The target was a bacterial ATP-binding protein, or possibly a single domain of one. Its binding site was mostly helical, with leucines and a valine set among charged and polar side chains, and took in a few loop residues as well.

Target sequence: MQLHLNEQLSRLHLSGMKQALNQQQAQSMLYLDMGFEERLQLLLSHELVQREQRKTNRLEKQARFRLAGQVEQLDYRAGRGVSQAQIRQLLEGHWLSHQQNLLLTGAAGCGKSYLACALGRYFIRQGVGVRYYRLKTLLEEMRLAQADGSYPKLLEQVSHIGMLILDDWGMEMLDASERSNLLEIIDTRYGKVSTIVASQLPVEKWYGMIGEATFAEAILDRLIHRAVRVTLTGESMRKQGANLTEADQAE

Starting design, a 66-residue minibinder with three helices: QLPFLLGNSPEARENNRRVLDRLERLWADPELRADLRRDLGEAGFRLFAAAFHHFTAAMRELLRRN

Every structure and binding effect described here was computed, and none was measured. Each round applied one or two edits to the incumbent, the best design up to that point, and ranked the variant against it. Edited residues always belong to the binder, and target residues are marked as such. The starting design could not be placed reliably on the target, so its contacts were unknown.

## Round 1: Phe4 and Glu31

The first variant had asparagine in place of Phe4, in the opening loop, and valine in place of Glu31, in helix 2. Predicted binding was reduced, and the starting design stayed the incumbent. The variant had given up an aromatic ring and a negative charge, but without a dependable pose neither loss could be tied to the result.

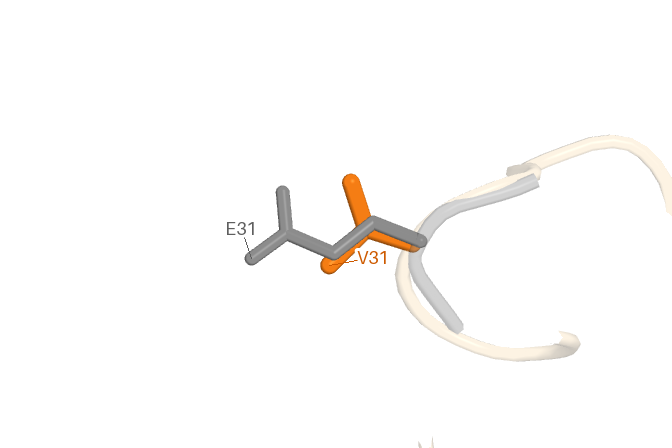
Valine (orange) in place of Glu31 (gray), with the old binder overlaid on the new pose and no target residue (blue in these close-ups) near enough to draw. Only one of the repeated predictions is pictured each time, with dashes for its possible hydrogen bonds; the discussion ignores those that don't recur across predictions.

## Round 2: Leu23 and Asp39

Phenylalanine went in place of Leu23 in helix 1, and glycine in place of Asp39 in helix 2. The pair reduced predicted binding and was dropped. The binder's placement remained uncertain. Glycine tends to loosen a helix, which may have contributed, as may the bulkier ring.

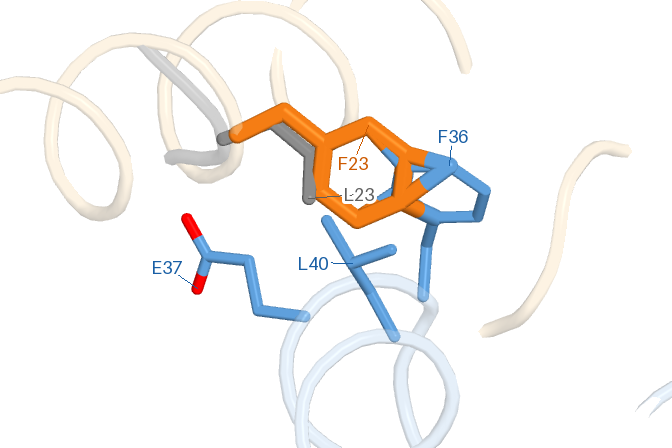
Phenylalanine in place of Leu23, with target Phe36, Glu37 and Leu40, the old binder overlaid on the new pose.

## Round 3: Leu32 and Phe48

This round combined aspartate in place of Leu32, in helix 2, with methionine in place of Phe48, in helix 3. The result was reduced predicted binding, so the incumbent stood. No trustworthy contacts were available to show whether the new charge or the missing ring mattered more.

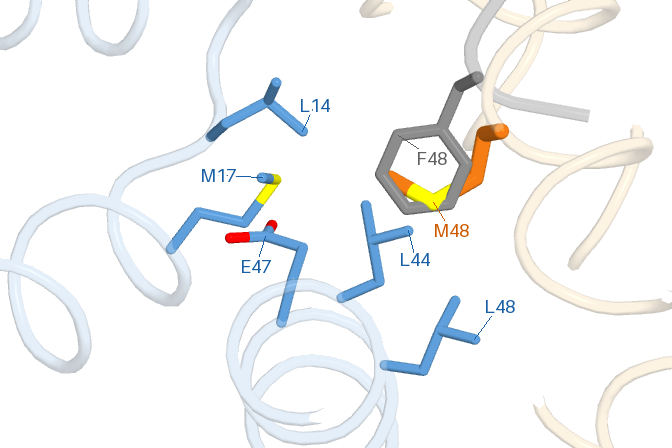
Methionine in place of Phe48, with target Leu14, Met17, Leu44, Glu47 and Leu48.

## Round 4: Leu23 and Asp39

Proline in place of Leu23 was tried together with tyrosine in place of Asp39. Predicted binding was reduced, and neither edit was kept. The pose was still unresolved. Proline lacks the backbone amide hydrogen that a helix uses for bonding and could have disrupted helix 1, although its effect was not separated from the tyrosine's.

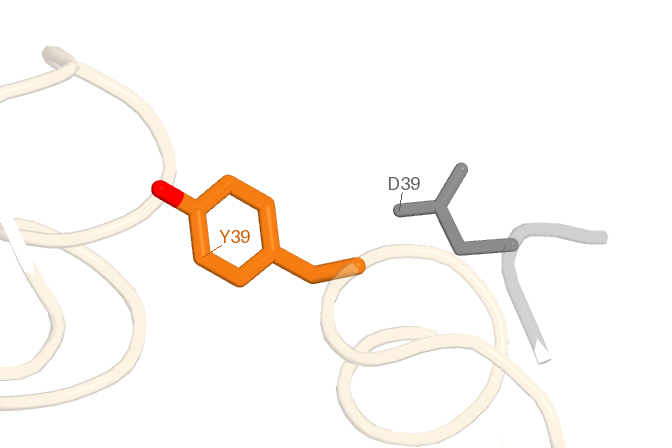
Tyrosine in place of Asp39, the old binder overlaid on the new pose, with no target residue close enough to show.

## Round 5: Leu2 and Glu31

The opening loop received glutamate in place of Leu2, and helix 2 glutamine in place of Glu31. With predicted binding reduced, the variant was set aside. One edit made a hydrophobic position acidic and the other neutralized an acid, but the modelled complex was too uncertain to explain the decline.

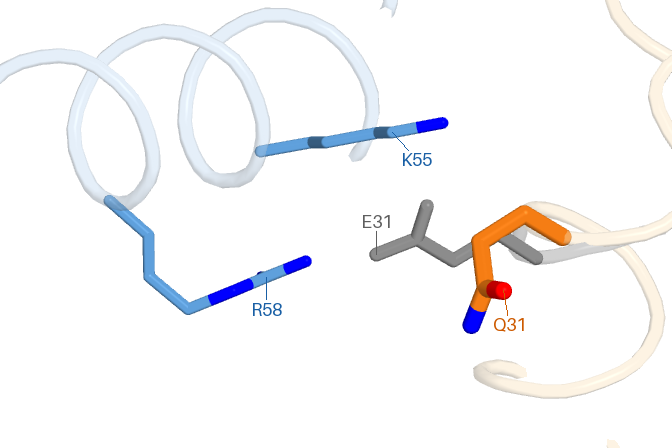
Glutamine in place of Glu31, with target Lys55 and Arg58.

## Round 6: Leu6 and Phe52

Here the edits were proline in place of Leu6, in the opening loop, and tyrosine in place of Phe52, in helix 3. Predicted binding was essentially unchanged, and the incumbent was retained. No reliable pose emerged. Loops often accommodate proline and tyrosine preserves the aromatic ring, so both edits may simply have been mild.

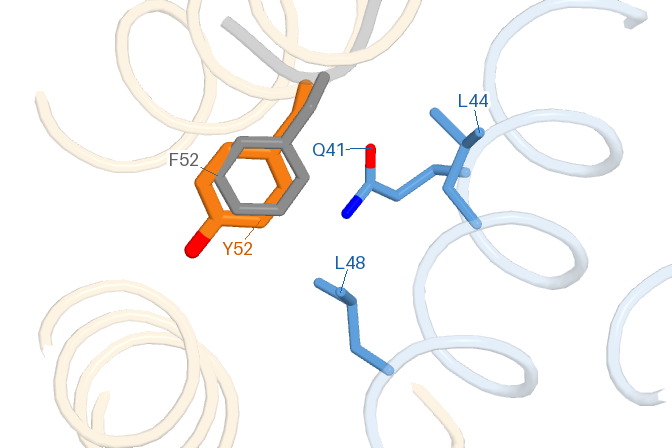
Tyrosine in place of Phe52, with target Gln41, Leu44 and Leu48.

## Round 7: Asp29 and Leu36

Lysine in place of Asp29 reversed a charge in the loop before helix 2, while asparagine in place of Leu36 put a polar group within that helix. Together they reduced predicted binding and were discarded. The variant had no well-defined position on the target, which left the cause open.

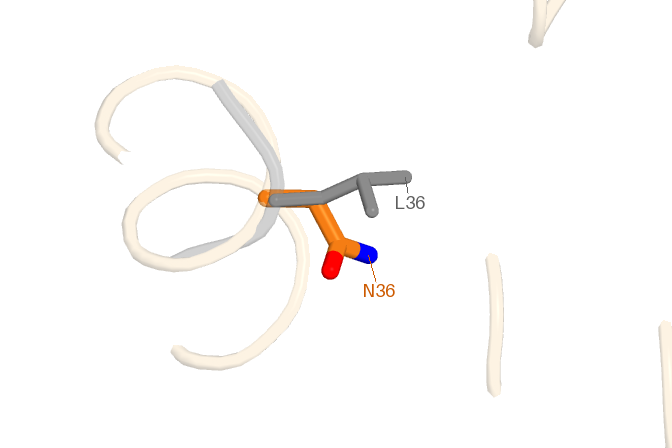
Asparagine in place of Leu36, the old binder overlaid on the new pose, with no target residue within drawing range.

## Round 8: Leu32

The only edit was glutamate in place of Leu32. It reduced predicted binding and was not adopted. Contacts again could not be assigned, but this was the second variant with an acid at position 32 to fall behind, suggesting that the position suited a hydrophobic side chain.

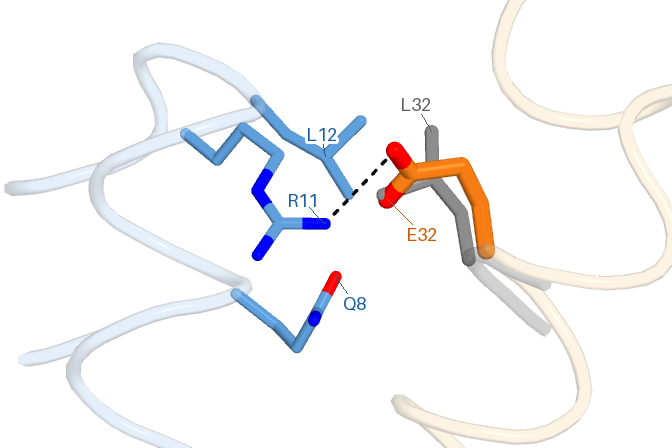
Glutamate in place of Leu32, with target Gln8, Arg11 and Leu12, the old binder overlaid on the new pose.

## Round 9: Asp39 and Leu40

Two neighbours in the binder's helix 2 changed, with methionine in place of Asp39 and isoleucine in place of Leu40. Predicted binding came out reduced, leaving the incumbent as it was. There was no credible pose to interpret. Every variant lacking Asp39 had ranked lower so far, though each had carried a second edit.

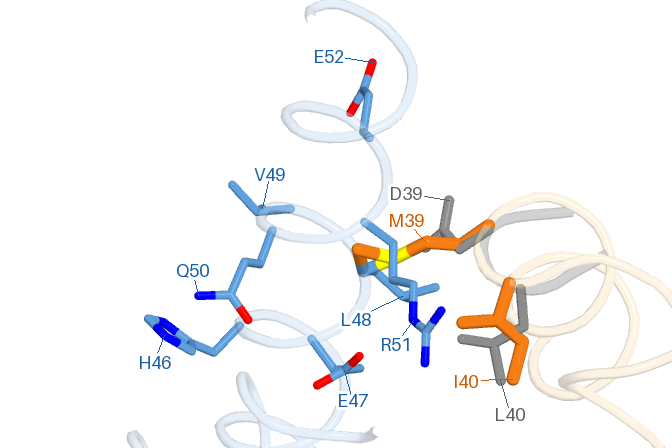
Methionine in place of Asp39 and isoleucine in place of Leu40, with target His46 through Glu52, the old binder overlaid on the new pose.

## Round 10: Asp35

Alanine in place of Asp35 trimmed an acidic side chain in helix 2 to a methyl group. Predicted binding was reduced, and the aspartate stayed. The binder's placement was still in doubt. Since alanine generally favors helices, the missing carboxylate seemed a likelier cause than damage to the fold.

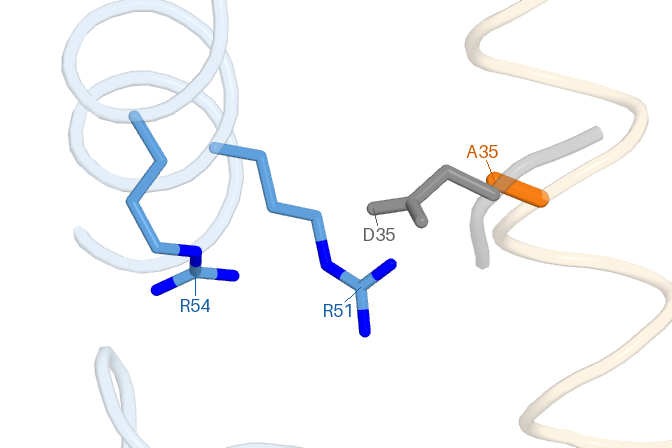
Alanine in place of Asp35, with target Arg51 and Arg54.

## Round 11: Asp35

Glutamate in place of Asp35 lengthened the same side chain, whose partners were unknown, by one methylene group. Predicted binding was improved, and this variant became the incumbent.

The binder could now be placed with confidence, and Glu35 formed a salt bridge with target Arg51. Taken with the alanine result, this suggested that the position needed both a negative charge and enough reach to bring it to the arginine. Glutamate's greater helical tendency relative to aspartate may also have helped.

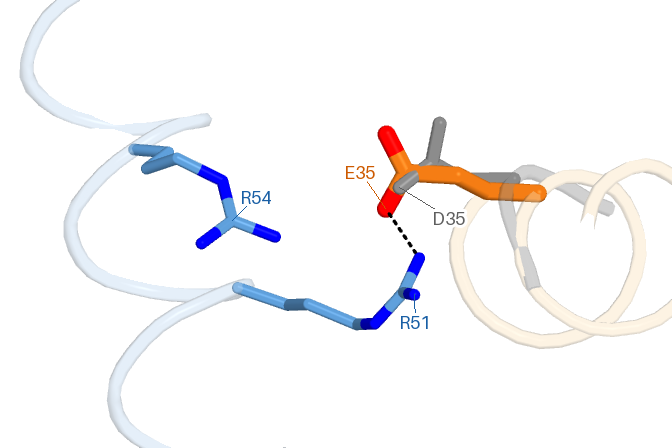
Glutamate in place of Asp35, with target Arg51 and Arg54.

## Round 12: Leu6

Glutamine was put in place of Leu6, a loop residue that had rested against target Met34. This left predicted binding about unchanged, and the leucine was kept. Gln6 only grazed the methionine, so that hydrophobic contact probably contributed little.

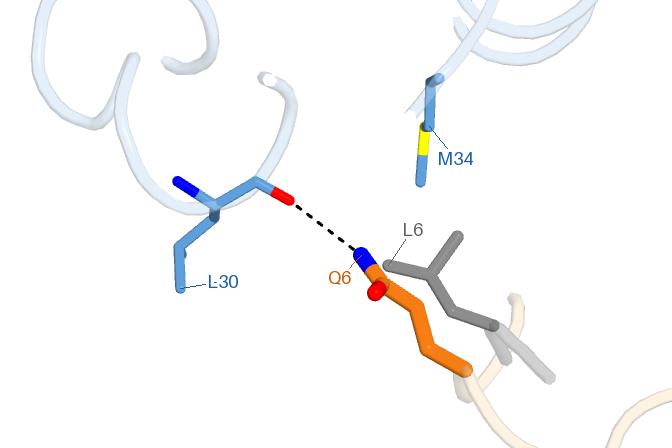
Glutamine in place of Leu6, with target Leu30 and Met34.

## Round 13: Arg25 and Asp39

This variant carried histidine in place of Arg25 and threonine in place of Asp39. Arg25, in helix 1, had made no lasting contact with the target, whereas Asp39 had lain against target His13 and formed a salt bridge with target Arg51. Predicted binding was greatly reduced, and both edits were rejected.

The binder no longer had a reliable pose. Threonine cannot supply the charge for that salt bridge, so the loss of the second acid at target Arg51 was a plausible cause, though an effect of the histidine could not be excluded.

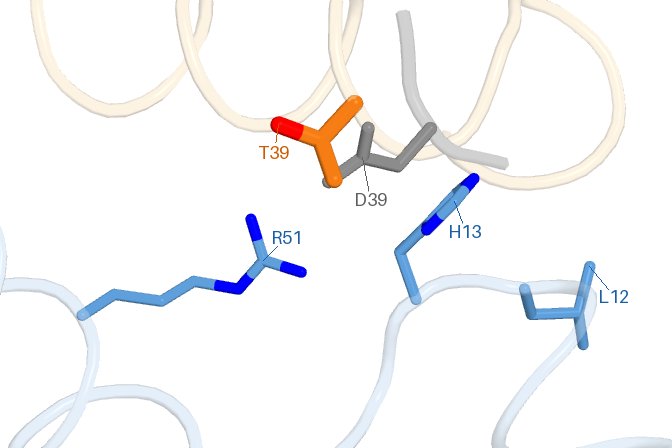
Threonine in place of Asp39, with target Leu12, His13 and Arg51.

## Round 14: Leu26 and Leu32

Isoleucine went in place of both Leu26 and Leu32. From helix 1, Leu26 had contacted target Leu48, Val49 and Glu52, and from helix 2, Leu32 had touched target Leu48. Predicted binding was greatly improved, and both edits passed into the new incumbent.

Ile26 kept the same partners, while Ile32 now sat against target Arg51 and Glu52. Isoleucine is hydrophobic like leucine but branches closer to the backbone, and that shape may have fitted better along the target helix, including the carbon stems of its charged residues. Neither edit was tested alone, so the gain belonged to the pair.

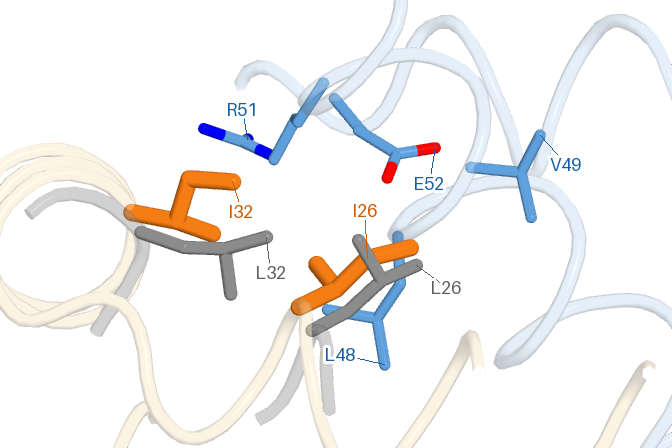
Isoleucine in place of Leu26 and of Leu32, with target Leu48, Val49, Arg51 and Glu52.

## Round 15: Glu35 and Phe48

Leucine in place of Glu35 was paired with isoleucine in place of Phe48. Glu35 had both leaned on target Arg51 and paired with its charge, and Phe48 had covered target Leu44, Glu47 and Leu48. The edits sharply reduced predicted binding, and the incumbent held.

Leu35 made only glancing contact with the arginine, and Ile48 retained just target Leu44. Elsewhere, the binder's Leu40 lost its contact with target Leu12. The broken salt bridge and the smaller hydrophobic footprint could each have contributed.

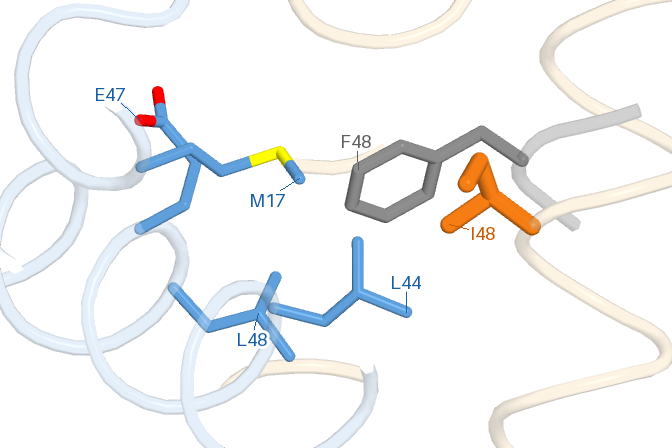
Isoleucine in place of Phe48, with target Met17, Leu44, Glu47 and Leu48.

## Round 16: Arg25 and Glu31

The edits were glutamine in place of Arg25 and leucine in place of Glu31. In this incumbent Arg25 had brushed target Gln126, while Glu31 had lain along target Lys55 and formed salt bridges with it and with target Arg58. Predicted binding was reduced by a wide margin, so neither edit went forward.

Gln25 had no consistent target partner, and Leu31 scarcely reached the lysine. Removing the acid from beside two basic residues was the more evident explanation. However, both variants that replaced Arg25 had fallen far behind, so a role for that residue remained possible.

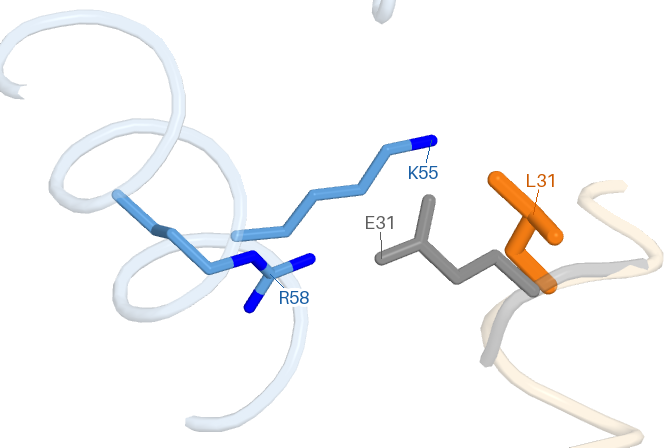
Leucine in place of Glu31, with target Lys55 and Arg58.

## Round 17: Arg22

Helix 1 received asparagine in place of Arg22, which had formed a salt bridge with target Glu52. Predicted binding was roughly unchanged, and the incumbent kept its arginine. Asn22 made no persistent contact with the target. The bridge therefore appeared dispensable, perhaps because water competes well for charges at a protein's surface.

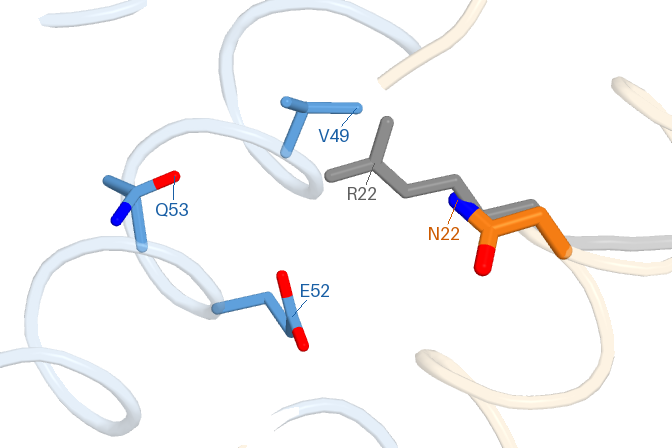
Asparagine in place of Arg22, with target Val49, Glu52 and Gln53.

## Round 18: Leu20 and Phe55

Histidine in place of Leu20 came with alanine in place of Phe55. Leu20, in helix 1, had no regular contact with the target, and Phe55, in helix 3, had rested on target Gln41. The pair improved predicted binding and was carried forward.

His20 likewise had no steady partner, while Ala55 touched target Leu40 and Gln41. New contacts appeared along the binder's helix 3: Phe52 with target Leu44, Ala58 with target Glu37, and Met59 with target Glu38. Removing the bulky ring may have let the helix settle closer, although the histidine's share was not isolated.

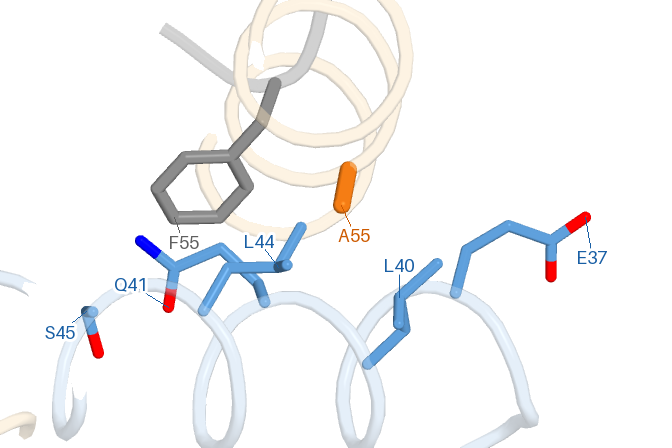
Alanine in place of Phe55, with target Glu37, Leu40, Gln41, Leu44 and Ser45.

## The best design and what the predictions favored

The best design overall was the incumbent after round 18: QLPFLLGNSPEARENNRRVHDRLERIWADPEIRAELRRDLGEAGFRLFAAAFHHATAAMRELLRRN

It differed from the start at His20, Ile26, Ile32, Glu35 and Ala55. Its predicted binding was greatly improved over the starting design's, and its interface was modelled with confidence.

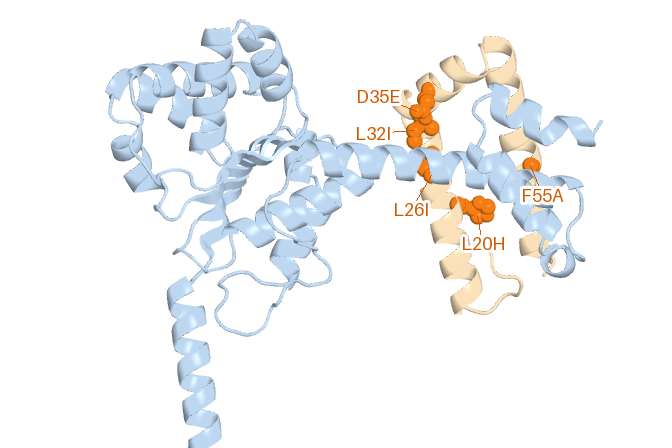
The whole final complex, with the target in pale blue, the binder in pale orange and the side chains that differ from the start as orange spheres.

The predictions favored acids on helix 2 facing the target's basic residues. Binder Glu35 and Asp39 paired with target Arg51, and binder Glu31 with target Lys55 and Arg58. The evidence was clearest at position 35, where single edits ranked glutamate above aspartate and aspartate above alanine. Support for positions 31 and 39 came only from paired edits.

They also favored hydrophobic side chains of the right shape along the target stretch from Leu44 to Glu52: isoleucine at binder positions 26 and 32, taken together, and aromatic rings at 48 and 52. Further along helix 3, a small residue at 55, tested alongside His20, went with broader contact. The contacts made by the binder's Leu6 and Arg22 seemed to matter little.

On these predictions, the things to avoid were an acid at binder position 32 and loss of the acid at 35. Less certainly, they also argued against uncharged residues at 31 or 39 and against giving up the ring at 48.